# Shaping a minibinder against a Streptomyces phosphatase

The surface this binder covers is a stretch of helices and neighbouring loops on glucosyl-3-phosphoglycerate phosphatase from Streptomyces, where nonpolar side chains mingle with polar and charged ones. The binder is a helical protein of 70 residues. All structures and binding effects here are model predictions, not experimental measurements.

Target sequence: MLVTLVAAARSSAVLDIRFGDDRPLDVAGWQALERAMPVLLPLAAAELRYCSPTPCSRQTGDALGLSPMAQPALRDCDMGRWHGLTLQEVTAREPAAVGTWLADPRSAPHGGEPLLSFVSRVGGWLDTRPIEGDGRVVAVTEPSVIRAAMLYALKAPPQSYWRTEVNPLSVVSLSGRPGRWSLRLG

Starting binder: SRPLTPAERHAAEQELIDELEEIVEPYIDAGEYDAALEAIEEYAKKLSEEWIPPLLKLLIRVYEKEREAQ

Predicted complex (target, then binder):
Amino acid sequence: MLVTLVAAARSSAVLDIRFGDDRPLDVAGWQALERAMPVLLPLAAAELRYCSPTPCSRQTGDALGLSPMAQPALRDCDMGRWHGLTLQEVTAREPAAVGTWLADPRSAPHGGEPLLSFVSRVGGWLDTRPIEGDGRVVAVTEPSVIRAAMLYALKAPPQSYWRTEVNPLSVVSLSGRPGRWSLRLG
Amino acid sequence: SRPLTPAERHAAEQELIDELEEIVEPYIDAGEYDAALEAIEEYAKKLSEEWIPPLLKLLIRVYEKEREAQ
Repeated sequence: MLVTLVAAARSSAVLDIRFGDDRPLDVAGWQALERAMPVLLPLAAAELRYCSPTPCSRQTGDALGLSPMAQPALRDCDMGRWHGLTLQEVTAREPAAVGTWLADPRSAPHGGEPLLSFVSRVGGWLDTRPIEGDGRVVAVTEPSVIRAAMLYALKAPPQSYWRTEVNPLSVVSLSGRPGRWSLRLG
Repeated sequence: SRPLTPAERHAAEQELIDELEEIVEPYIDAGEYDAALEAIEEYAKKLSEEWIPPLLKLLIRVYEKEREAQ
């Protein structure tokens, strides 16, 4: 089977990022999506079409004609009490906790979901895809969810999460079957 | 002018991070913590989300040094 992951278009600039941010696409996000439309529209031919439940992922999927089904398992990492706070606000209030979060993938200083649990949850979604049909699956998610999927597929150490980069509207393909995913480039 | 490729943008942003680190350290050494924070905020406007971890590390360093000085 082939699982194609599409990063949602942009919903905020770095300065405006809030942990657990679920805002809709911003103007730059819509403009980038319009420019990428011709390349991404063929993905609507996929038999199974999913998205993260966030506005930016739903809007990106709808604009591509996917009419995707939202999947709670594809939601972004649960950031607990940091939800709604900016980078500066969290760092000023809890600098030691932020350091722990960056260094230890099993930690949940925010009271939410550890990075390791986030990776496992996304991996669980990958491993439960229906195997019937032509095997084509598309999902529109936040870049962070795609990073988690890549780590799971590659059996990478969790700290590799901070060395991954997925830009808005990037396309990442995973080929294989439950428990045996290969990252497909190109 | 044309838009930068993803690789060109990444390299330009890496240079911005390197510059920011060089700016922040003298401010910390001089005890000018507000100036360090202002520099971080100014540079963050120029960066994509992929640079959040290094920005957080700099923010942590400024706040920890400010606390140590008090």

Each step makes one edit to the running best, which is the starting binder until something scores above it.

## 1. E41K

In the binder's second helix, E41 hydrogen-bonds to the target's Q88 and rests against it. What does reversing its charge do?

Predicted affinity decreases, and the model no longer places the binder with confidence. Lysine cannot accept a hydrogen bond as glutamate does, which may matter, but without a dependable structure the cause is uncertain.

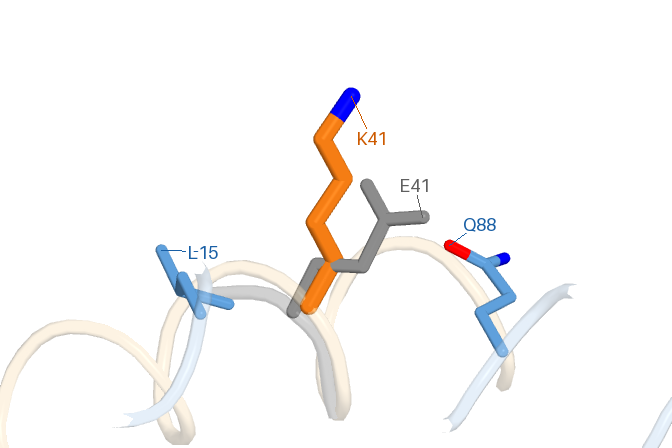
E41K, laid onto the earlier design's pose near target L15 and Q88, with the old side chain gray, the new one orange and target residues blue. Here and below, any dashes link polar atoms that lie close in one sampled model; only those that persist from model to model count as bonds in the text.

## 2. L56A

L56, in the binder's third helix, lies against target L87, V98 and L102. How does the design fare with just a methyl group here?

The modelled interaction gets much stronger, and L56A joins the running best. Alanine touches only L87, but binder I52 now reaches target W101 and W162, while binder E49 leaves target I17 and forms a salt bridge with R147. Leucine probably held the helix away from a closer fit.

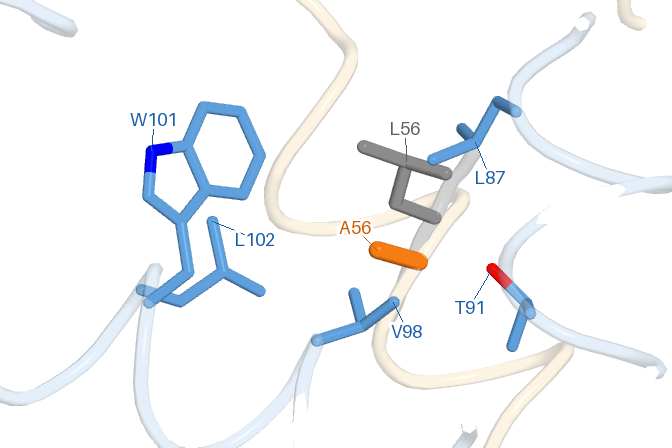
L56A with target L87, T91, V98, W101 and L102.

## 3. I52L

Binder I52, also in the third helix, now nestles among target I17, L87, W101 and W162. Does it matter where its side chain branches?

Predicted affinity is essentially unchanged, so isoleucine stays. Leucine loses I17 but keeps the others, suggesting that either shape can fill this hydrophobic space.

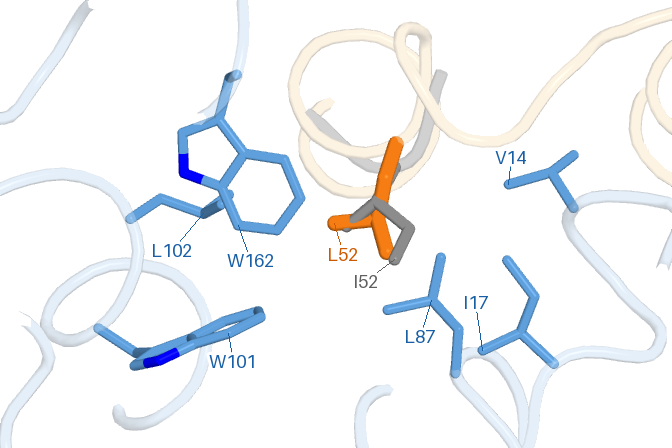
I52L with target V14, I17, L87, W101, L102 and W162.

## 4. R9Q

R9, in the binder's first helix, only grazes target N167. What follows when neutral glutamine replaces it?

The variant scores level with the running best and is set aside. Glutamine makes no lasting target contact, so the arginine's light touch seems to add little.

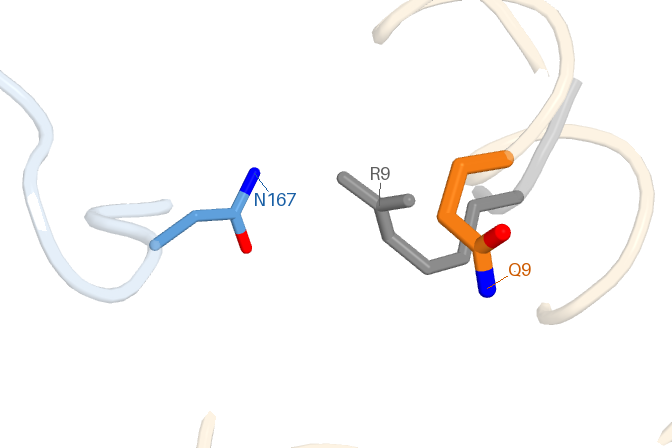
R9Q with target N167.

## 5. Y63M

Late in the third helix, binder Y63 leans on target T91 and A92. What if a flexible methionine takes the place of the ring?

This is a poorer predicted binder. Methionine reaches both residues, but binder I60 loses its contact with target P95. The broad, rigid ring may help seat this end of the helix.

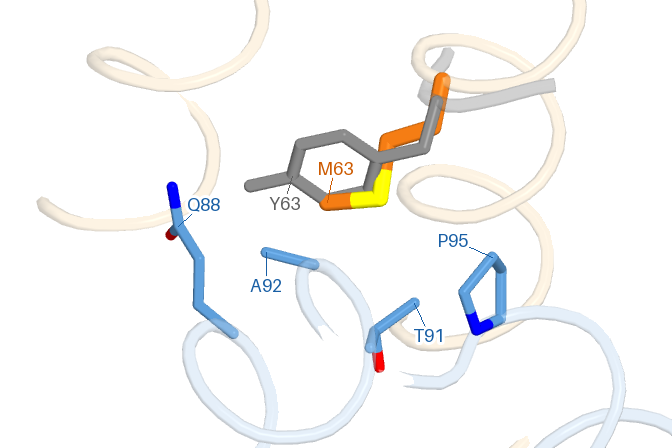
Y63M with target Q88, T91, A92 and P95.

## 6. E15A

Binder E15 sits in the first helix without steady target contact. Alanine favors helices, so will the swap register?

The modelled interaction holds about steady, and the edit is not kept. Alanine makes no regular contact either, and any effect on the helix does not show in the outcome.

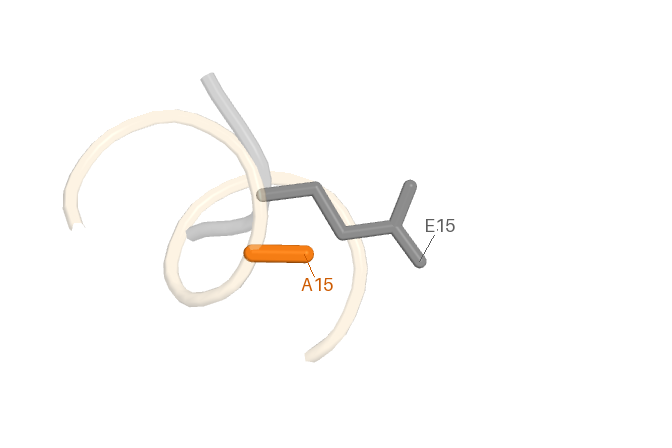
E15A, with no target residue close enough to draw.

## 7. D34E

D34, in the binder's second helix, also has no consistent partner on the target. What comes of carrying the same charge one carbon farther out?

Predicted affinity hardly moves, and aspartate remains. The longer side chain still finds no stable contact, which likely explains the tie.

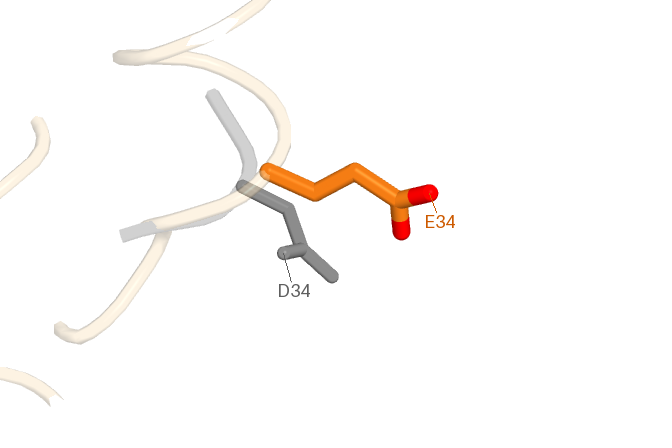
D34E, with no target residue near enough to show.

## 8. I52Y

Binder I52 still contacts target I17, L87, W101 and W162. How does a large aromatic side chain do in that company?

The variant scores far below the running best. Tyrosine keeps L87 and W101 and reaches V14 and F19, but gives up I17 and W162. Binder E49 trades its salt bridge with target R147 for contact with I17. Since leucine was tolerated, the ring's bulk or its polar hydroxyl is the likely trouble.

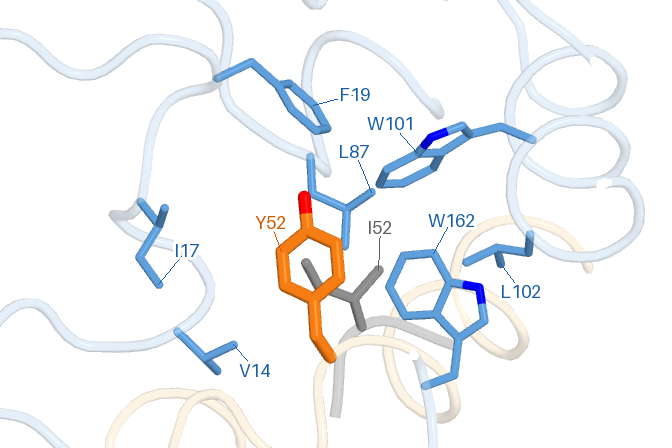
I52Y with target V14, I17, F19, L87, W101, L102 and W162.

## 9. Y63E

Binder Y63 covers target T91 and A92. What happens with a negatively charged glutamate there?

The modelled interaction gets weaker. Glutamate touches A92 but not T91. Both methionine and glutamate fall short, which points to the value of tyrosine's size and shape rather than a problem with charge alone.

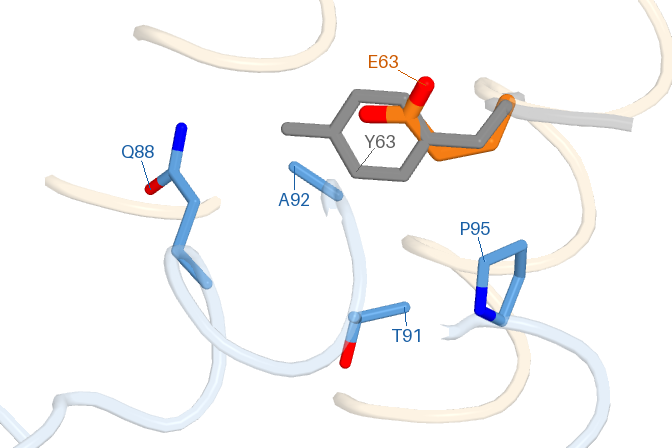
Y63E with target Q88, T91, A92 and P95.

## 10. L55I

L55, in the binder's third helix, just brushes target I17 and L87. What does moving its branch closer to the backbone do?

Predicted affinity increases, and L55I is carried forward. Isoleucine settles against target L15. Binder L47 gains a backbone-to-backbone hydrogen bond with target V14, and binder E41 again bonds to and rests on target Q88, although the E49 salt bridge with R147 is lost. The new shape appears to fit the target's loop more snugly.

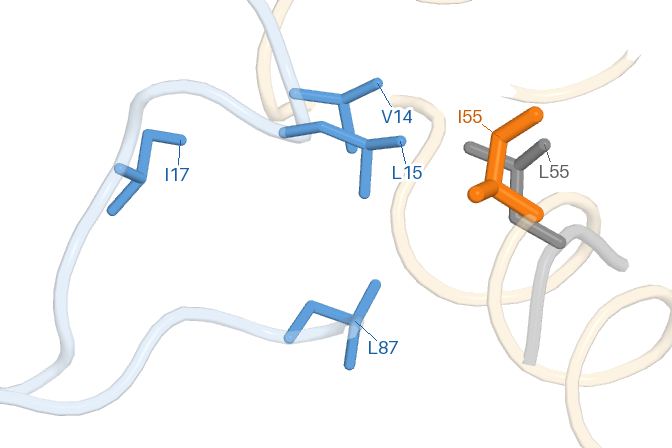
L55I with target V14, L15, I17 and L87.

## 11. E64L

Binder E64, in the third helix, rests on target P95. How does nonpolar leucine fare beside that proline ring?

The result is a much poorer predicted binder, with no reliable placement on the target. The single old contact does not explain so large a drop. Perhaps this position is partly exposed to water and suits a polar residue.

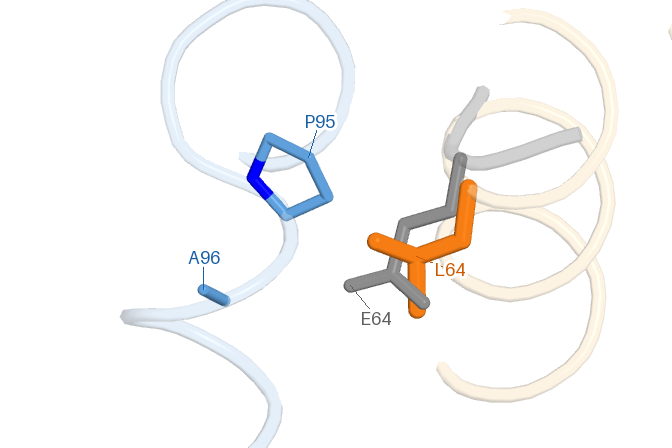
E64L, laid onto the earlier design's pose, with target P95 and A96.

## 12. P53F

Near the start of the third helix, binder P53 meets target L102 and W162. What does a phenylalanine make of these hydrophobic neighbours?

Predicted affinity decreases. Phenylalanine keeps both partners, but binder I52 loses target W101. The larger ring may push its neighbour out of place, or proline's constrained backbone may help position the helix.

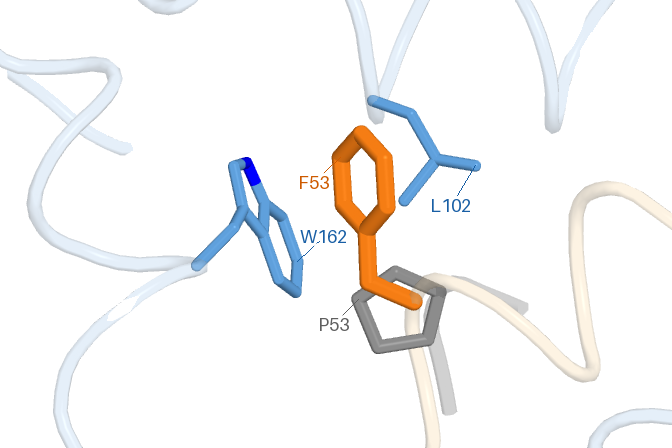
P53F with target L102 and W162.

## 13. L47F

In the loop between the binder's second and third helices, L47 hydrogen-bonds backbone to backbone with target V14. Does the choice of side chain matter to such a contact?

The variant scores below the running best. The backbone bond disappears, and phenylalanine only skims target I17. Binder I55 loses target L15, binder E41 stops packing against target Q88, and binder E13 comes near the like-charged target E165. The E49 salt bridge with R147 returns but evidently does not compensate. The ring probably shifts the loop.

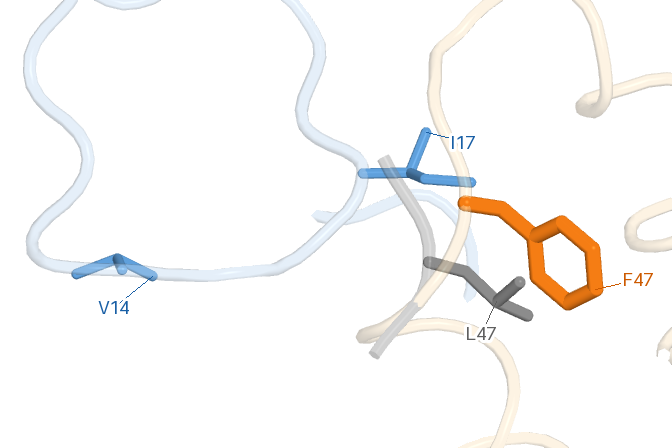
L47F with target V14 and I17.

## 14. S48V

Binder S48, in the same loop, lightly touches target S11, S12, A13 and V14. What if this small polar residue becomes a branched, nonpolar valine?

The modelled interaction gets far weaker, and the binder's position becomes uncertain. Valine may crowd the target's loop, or serine's hydroxyl may support the binder's own turn. The faint original contacts cannot settle which.

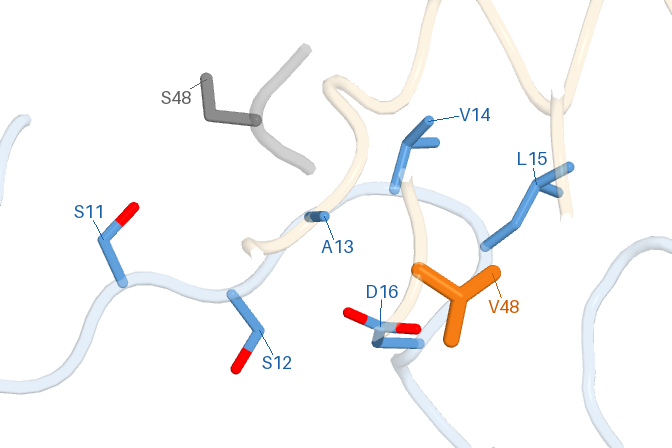
S48V, laid onto the earlier design's pose, with target S11, S12, A13, V14, L15 and D16.

## 15. E50N

Binder E50, another loop residue, lies against target E165, which shares its negative charge. What changes with a shorter, neutral asparagine?

The variant is a better predicted binder and becomes the running best. Asparagine still touches E165 and hydrogen-bonds to target R147, N167 and the backbone of V166. Relief from repulsion and the new bonds probably both help, even though binder E13 now sits near E165.

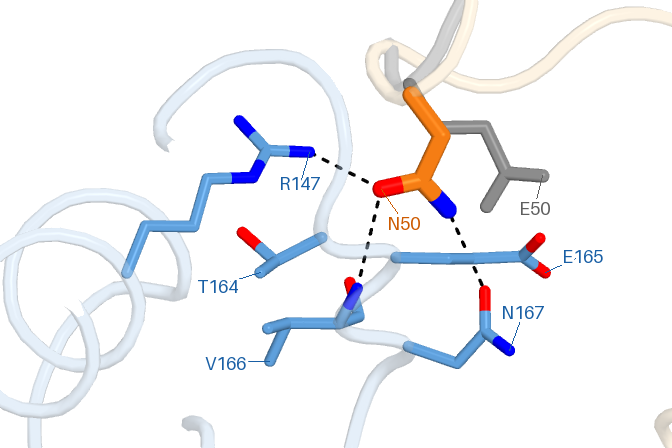
E50N with target R147, T164, E165, V166 and N167.

## What this target wants from a binder

The best design overall combines L56A, L55I and E50N. It scores far above the start, and its interface is predicted with confidence.

Final binder: SRPLTPAERHAAEQELIDELEEIVEPYIDAGEYDAALEAIEEYAKKLSENWIPPIAKLLIRVYEKEREAQ

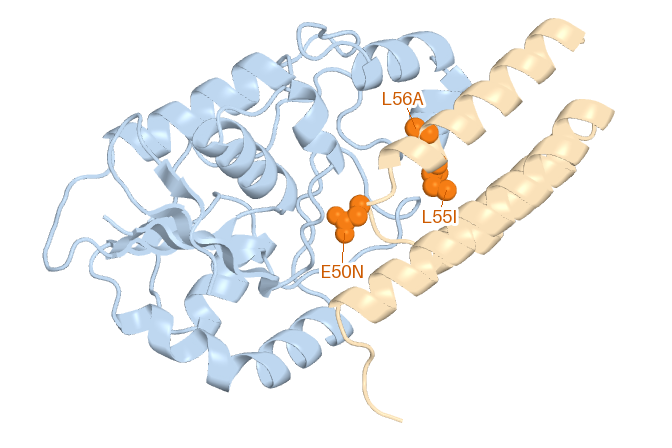
The whole final complex, with the target pale blue, the binder pale orange and the side chains that differ from the start as orange spheres.

The predictions favor a closely fitted third helix. On the binder, that means a small alanine at 56 against target L87, isoleucine or leucine at 52 against W101 and W162, proline at 53 beside L102, and isoleucine at 55 against V14 and L15. Binder L59 and I60, never varied, extend the packing across target T91. Tyrosine at 63 and glutamate at 64 are preferred where the helix passes target P95.

Around this core, the models favor glutamate at binder position 41 facing target Q88, leucine at 47 with its backbone bonded to target V14, serine at 48, and a neutral hydrogen-bonding asparagine at 50 beside target R147, E165 and N167. The edits tried at binder positions 9, 15 and 34 make little difference.

The predictions argue against aromatic rings at binder positions 47, 52 and 53, leucine at 56 or 64, valine at 48, lysine at 41, methionine or glutamate at 63, and a negative charge at 50.